A tyrosine on a helix of holo-[acyl-carrier-protein] synthase from Pleomorphochaeta sp. marks the site addressed by this antibody Fv, with charged residues and a short loop close by. All structures and binding effects described here are computed, and experiments would be needed to confirm them.

Target sequence: MNKIGVDIVNIERISKLNDYAIKRLFNKVEVDKANSITNEKSRVEFLAGRFAAKEALAKALGVGFTKLIPSEIVITNLDSGQPEIKIEGKTLDAYPNLEMQVSISHDYPCAVAVVLVEDLNGKS

Starting design: VH: QVQLVQSGAEVKKPGASVKVSCKASGYTWYFKSIHWVRQAPGQRLEWMGWIKPKRYRTKYSQKFQGRVTITRDTSASTAYMELSSLRSEDTAVYYCAGPGDADEDYEPPHYWGQGTLVTVSS VL: DIQMTQSPSTLSASVGDRVTITCRASQSIFVFMAWYQQKPGKAPKLLIYDTTEKPSGVPSRFSGSGSGTEFTLTISSLQPDDFATYYCQQEYTYDDTFGQGTKVEIK

Predicted starting complex, target first:
Amino acid sequence: MNKIGVDIVNIERISKLNDYAIKRLFNKVEVDKANSITNEKSRVEFLAGRFAAKEALAKALGVGFTKLIPSEIVITNLDSGQPEIKIEGKTLDAYPNLEMQVSISHDYPCAVAVVLVEDLNGKS
Amino acid sequence: QVQLVQSGAEVKKPGASVKVSCKASGYTWYFKSIHWVRQAPGQRLEWMGWIKPKRYRTKYSQKFQGRVTITRDTSASTAYMELSSLRSEDTAVYYCAGPGDADEDYEPPHYWGQGTLVTVSS
Amino acid sequence: DIQMTQSPSTLSASVGDRVTITCRASQSIFVFMAWYQQKPGKAPKLLIYDTTEKPSGVPSRFSGSGSGTEFTLTISSLQPDDFATYYCQQEYTYDDTFGQGTKVEIK
Repeated sequence: MNKIGVDIVNIERISKLNDYAIKRLFNKVEVDKANSITNEKSRVEFLAGRFAAKEALAKALGVGFTKLIPSEIVITNLDSGQPEIKIEGKTLDAYPNLEMQVSISHDYPCAVAVVLVEDLNGKS
Repeated sequence: QVQLVQSGAEVKKPGASVKVSCKASGYTWYFKSIHWVRQAPGQRLEWMGWIKPKRYRTKYSQKFQGRVTITRDTSASTAYMELSSLRSEDTAVYYCAGPGDADEDYEPPHYWGQGTLVTVSS
Repeated sequence: DIQMTQSPSTLSASVGDRVTITCRASQSIFVFMAWYQQKPGKAPKLLIYDTTEKPSGVPSRFSGSGSGTEFTLTISSLQPDDFATYYCQQEYTYDDTFGQGTKVEIK
């Protein structure tokens, strides 16, 4: 067990992001899911939770988004509704051996995420 | 090559309106988001708003909300910016700008029109 | 709203000098910072986006760095073509906020 990260995000600030920032901060899967949410408040809360999770991972690893590409950090839901966090692309190339767990909650005006990460490092 | 060509300079009196055009050519897609930015003499660049190609959604800077209208004519590959209730402080060069050719619009405004000087004087 | 503050407002330099221009955002904009060059009577030209990325055709002497709230544009060896005004811009929110500009003048 290596590191824990937590982040709290003001939901209203997420509503102000431009489309360019959205495309760079979120994976296409997350964007597509957000676009399927018709209620605007729920859609912004959904995005705020994902954003908080990406920030929490960065904090857990002790790096900024100069090392992690936010759109390559992908949060999805299992059939149970439980969130799952994975990385892909160049971010996976840089961190090939992470085991991660995530929990997300929101209560207006905030979303919060906690990430537990273990770097299983060293098979190279 | 992408070009954004703007209408010519205009002289207006206080209280009038001005409508500046921006014709796009050379985009591999028909038209992307178009931004409007102005610059008063000796002042910083000032973002006014944008219009998206899909459903022609617009966003305006709060400073210009209520006075600016941005539209587009897809058949003419042209965007328009109209500023009403002109004041002497609105004397500026008005630019249109659009993103690069990347499919996802990952670049900020890369292509700029030549600018349109609008002079407001009594 | 996110306020962008550039420094210095004016900078005198000679050809060959290393020039550094700083931009501070009033709140974190992550890496969504752009830099533009503008010469008198001309439209702005994009030099840097996403803090460090250069469009094709921008000379190697231009570089950007920073993250969060503090960002810099560096010209490693100033050339005659580089005397111009430089602007930072945040691309994080839909209100695209510009800095007030930095004029680079010949000493």

Numbering runs sequentially along each chain and follows no antibody scheme. Antibody residues are marked heavy or light. In the starting model, light CDR-L3 lies along target Lys16 to Asn18, light Phe32, light Asp50 and heavy Tyr106 gather around target Tyr20, and heavy Lys52 and Arg57 pair with target Asp19. Each round makes one substitution in the template, the best design so far.

Round 1 changes light phenylalanine 32 to tyrosine, and the modelled interface deteriorates. This CDR-L1 ring rests against target Tyr20, Ala21, Arg24 and Leu25. The variant cannot be placed reliably, so its contacts are unknown, but a hydroxyl may be hard to accommodate on this largely nonpolar surface.

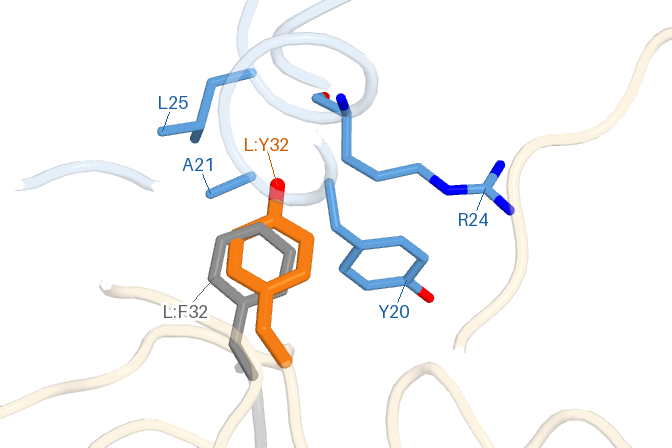
Light phenylalanine 32 to tyrosine, with the old side chain gray, the new one orange, and target Tyr20, Ala21, Arg24 and Leu25 blue. Throughout, dashed lines are the polar contacts of just the one model drawn; only those that persist from model to model count as bonds in the text.

In round 2, light threonine 93 to glycine gives a predicted loss. The CDR-L3 threonine touches target Lys16 and has a backbone hydrogen bond to target Asn18. No dependable pose emerges for the variant; glycine may both remove packing and loosen the loop.

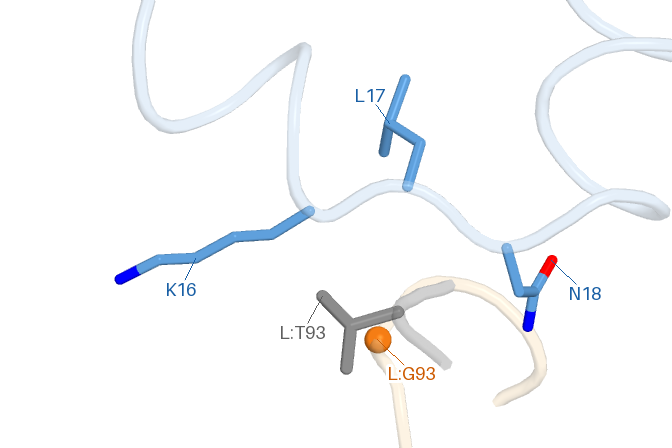
Light threonine 93 to glycine, beside target Lys16, Leu17 and Asn18.

Round 3, light glutamate 91 to valine, brings a predicted gain. Valine keeps the backbone hydrogen bond to target Asn18 and adds contact with target Tyr20, which heavy Pro108 now also meets. A nonpolar side chain probably suits this aromatic neighbor better than a carboxylate. Light Val91 enters the template.

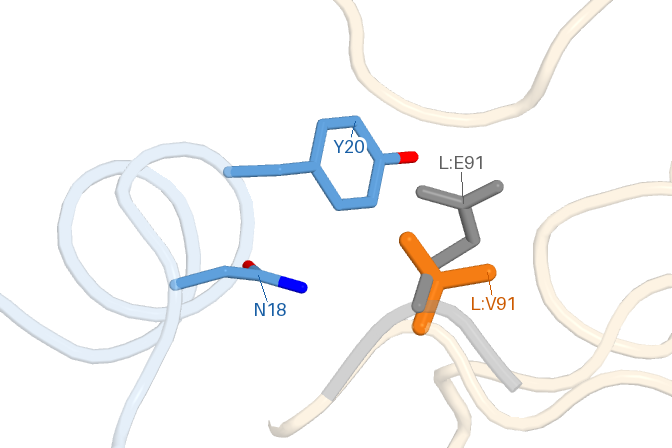
Light glutamate 91 to valine, with target Asn18 and Tyr20.

Heavy tyrosine 106 to glycine, in round 4, leaves the prediction about level. The CDR-H3 ring lies against target Tyr20, whereas glycine hardly reaches it, suggesting that this contact contributes little. The template keeps tyrosine.

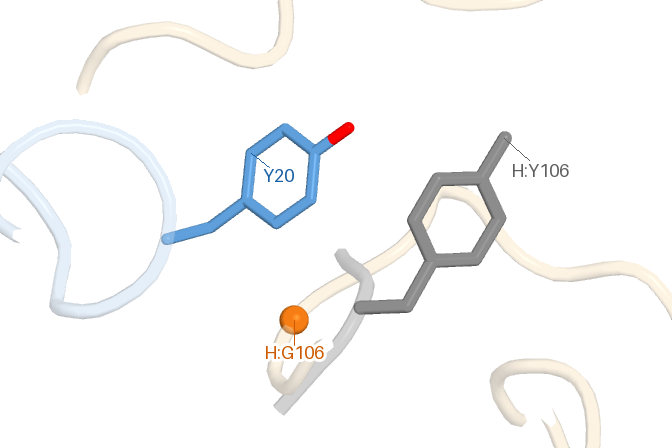
Heavy tyrosine 106 to glycine, near target Tyr20.

Round 5 changes heavy aspartate 105 to glutamate, with no appreciable predicted effect. Aspartate forms a salt bridge with target Lys23 in the current template. The longer glutamate only grazes that lysine, while heavy Trp50 gains contact with target Asp19, possibly in compensation. The substitution is not kept.

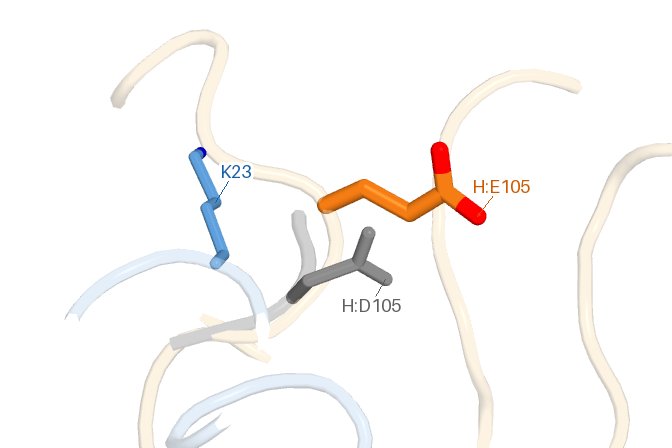
Heavy aspartate 105 to glutamate, near target Lys23.

In round 6, light tyrosine 92 to arginine causes a large predicted loss. The tyrosine lies against target Leu17 and Ala21, and its backbone bonds to that of target Asn18. The variant's placement is uncertain, but trading an aromatic ring for a positive charge near target Arg13 is a plausible cause.

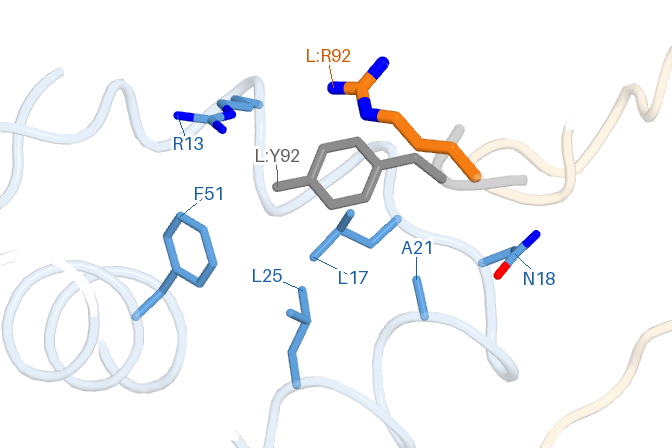
Light tyrosine 92 to arginine, among target Arg13, Leu17, Asn18 and Ala21.

Round 7 changes light threonine 93 to glutamate, and the modelled interface improves. Glutamate preserves contact with target Lys16 and adds a salt bridge to target Arg13, so charge complementarity is the likely benefit. Target Asn18 also gains a hydrogen bond from light Asp96 and loses its backbone bond with light Val91. Light Glu93 is carried forward.

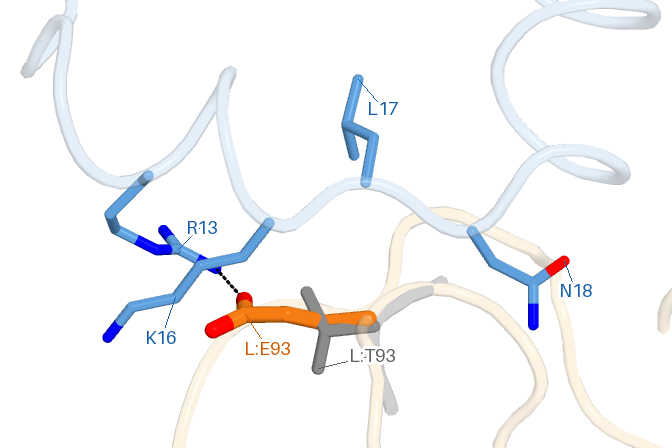
Light threonine 93 to glutamate, with target Arg13, Lys16, Leu17 and Asn18.

Round 8, heavy tyrosine 106 to phenylalanine, is essentially neutral in the prediction. The ring still meets target Tyr20 but no longer touches target Lys23. As with glycine, side-chain identity seems to matter little here, and the template stands.

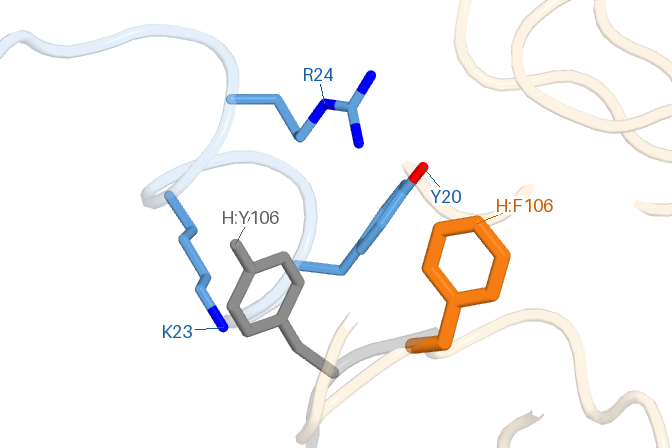
Heavy tyrosine 106 to phenylalanine, beside target Tyr20, Lys23 and Arg24.

With light aspartate 50 to arginine in round 9, the modelled interface fares about the same. Either CDR-L2 residue contacts and hydrogen-bonds to target Tyr20, but the salt bridge to target Arg24 gives way to contact between like charges. New packing against Arg24, and between heavy Glu107 and target Tyr20, may offset the expected repulsion. Aspartate stays.

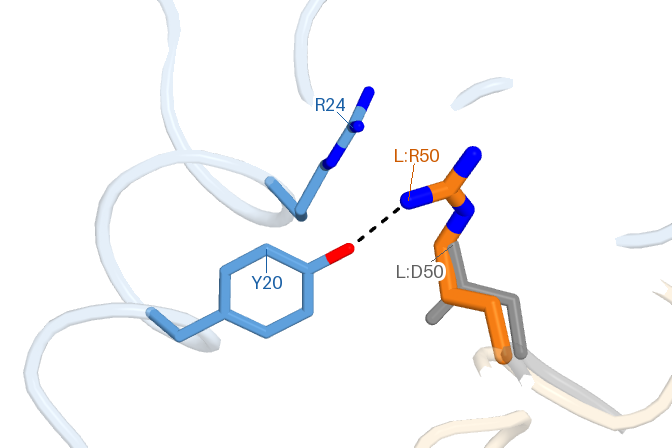
Light aspartate 50 to arginine, with target Tyr20 and Arg24.

Round 10 changes light tyrosine 94 to lysine, and the modelled interface deteriorates sharply. The tyrosine lies over target Leu17 and Asn18, shares a backbone hydrogen bond with target Lys16, and bonds to the backbone of target Asp19. Lysine retains much of this and reaches the backbone of target Ser15, but loses the Asp19 bond. That loss, the missing ring and a positive charge beside target Lys16 may all contribute.

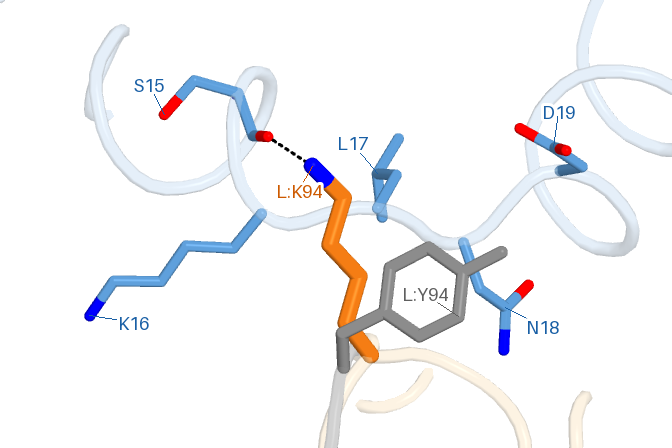
Light tyrosine 94 to lysine, along target Ser15 to Asp19.

In round 11, light tyrosine 94 to valine yields a predicted loss. Valine touches only target Asn18, giving up the bonds to target Lys16 and Asp19, although light Val91 regains its bond to Asn18. Valine is probably too short to span this stretch, and its lack of charge may explain why it costs less than lysine.

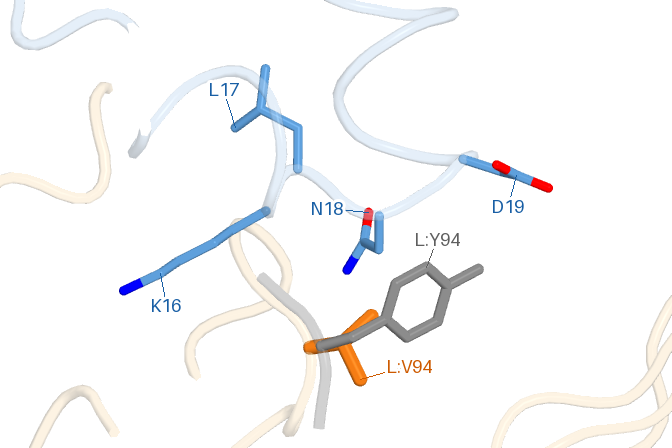
Light tyrosine 94 to valine, along target Lys16 to Asp19.

Light valine 91 to threonine, in round 12, makes little predicted difference. The contact with target Tyr20 fades, and threonine only skims target Asn18, Tyr20 and Ala21. The gain in round 3 may therefore owe as much to replacing glutamate with a small uncharged residue as to packing. Valine remains.

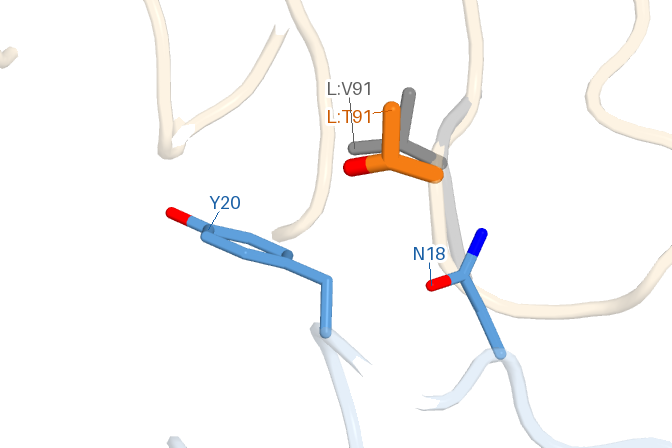
Light valine 91 to threonine, near target Asn18 and Tyr20.

Round 13 tries light tyrosine 92 to arginine on the template that now carries light Glu93, and the predicted loss is again large. Arginine keeps the contact with target Leu17 and the backbone bond to target Asn18, but sits close to target Arg13. This supports repulsion as a cause, perhaps together with loss of the ring.

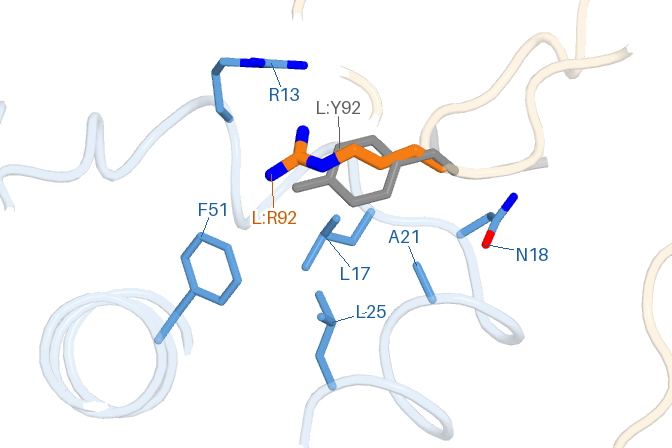
Light tyrosine 92 to arginine, with target Arg13, Leu17, Asn18, Ala21, Leu25 and Phe51.

In round 14, light glutamate 93 to lysine produces a predicted loss. Lysine touches target Leu17 instead of Lys16, the salt bridge to target Arg13 disappears, and light Gln27 loses its hydrogen bond to the same arginine. The result fits a preference for negative charge opposite this basic patch.

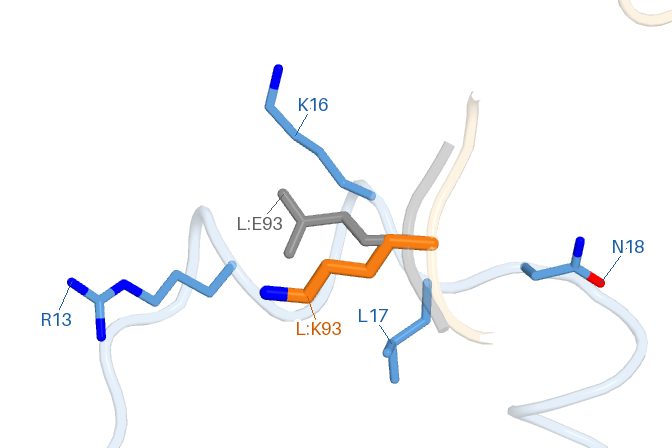
Light glutamate 93 to lysine, beside target Arg13, Lys16, Leu17 and Asn18.

Round 15, light phenylalanine 30 to tyrosine, gives a predicted gain. The CDR-L1 phenylalanine contacts target Leu25, Phe51 and Phe65. Tyrosine keeps both aromatic partners, leaves Leu25, and meets target Glu55 with a hydrogen bond. Having an acceptor for the hydroxyl probably distinguishes this position from light 32. Light Tyr30 joins the template.

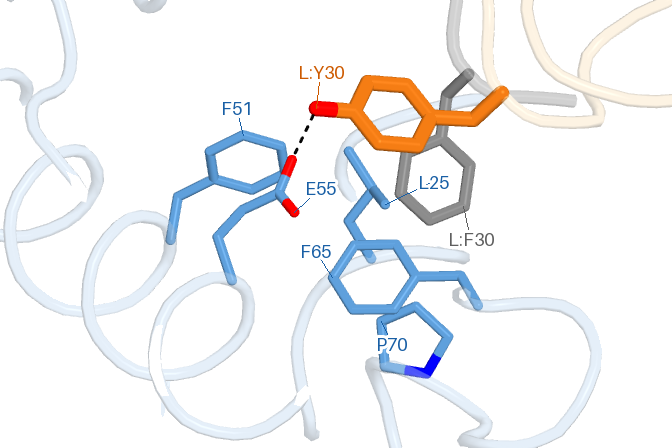
Light phenylalanine 30 to tyrosine, among target Leu25, Phe51, Glu55 and Phe65.

Round 16 changes heavy proline 108 to leucine, and the modelled interface improves. Both CDR-H3 residues rest on target Tyr20, so the contacts alone do not explain the gain, though leucine may fit the ring more closely. The substitution is kept.

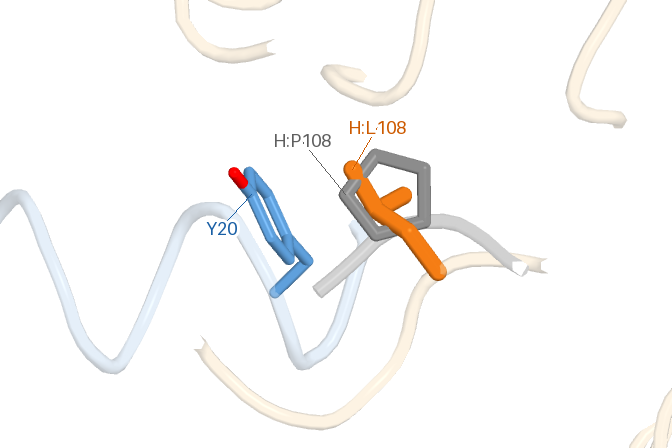
Heavy proline 108 to leucine, next to target Tyr20.

The best design overall combines light Tyr30, Val91 and Glu93 with heavy Leu108. It shows a large predicted gain over the start, and its interface is modelled with confidence.

Final design: VH: QVQLVQSGAEVKKPGASVKVSCKASGYTWYFKSIHWVRQAPGQRLEWMGWIKPKRYRTKYSQKFQGRVTITRDTSASTAYMELSSLRSEDTAVYYCAGPGDADEDYELPHYWGQGTLVTVSS VL: DIQMTQSPSTLSASVGDRVTITCRASQSIYVFMAWYQQKPGKAPKLLIYDTTEKPSGVPSRFSGSGSGTEFTLTISSLQPDDFATYYCQQVYEYDDTFGQGTKVEIK

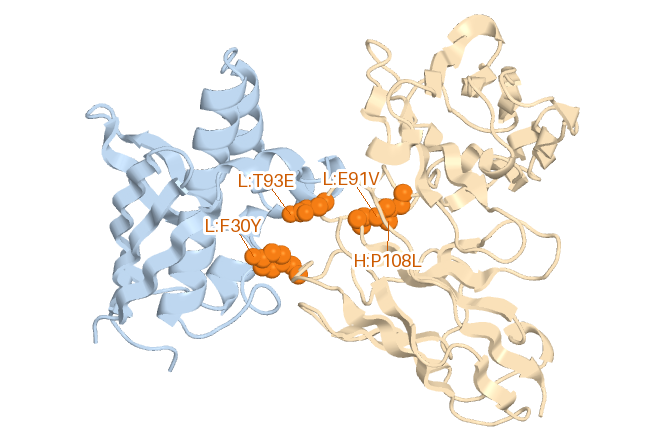
The final complex, with the target pale blue, the binder pale orange and the side chains that differ from the start as orange spheres.

Against this target, the predictions favor an interface carried mainly by the light chain. Light Tyr92 and Tyr94 provide aromatic packing and backbone hydrogen bonds along target Lys16 to Asp19, with an acidic residue at light 93 facing target Arg13. Tyrosine is preferred at light 30, where it can bond to target Glu55, and phenylalanine at light 32. Around target Tyr20, the models favor a small uncharged residue at light 91 and leucine at heavy 108, while heavy 105, heavy 106 and light 50 tolerate the substitutions tried. They argue against positive charge at light 92 to 94, glycine at light 93, a short side chain at light 94 and an added hydroxyl at light 32.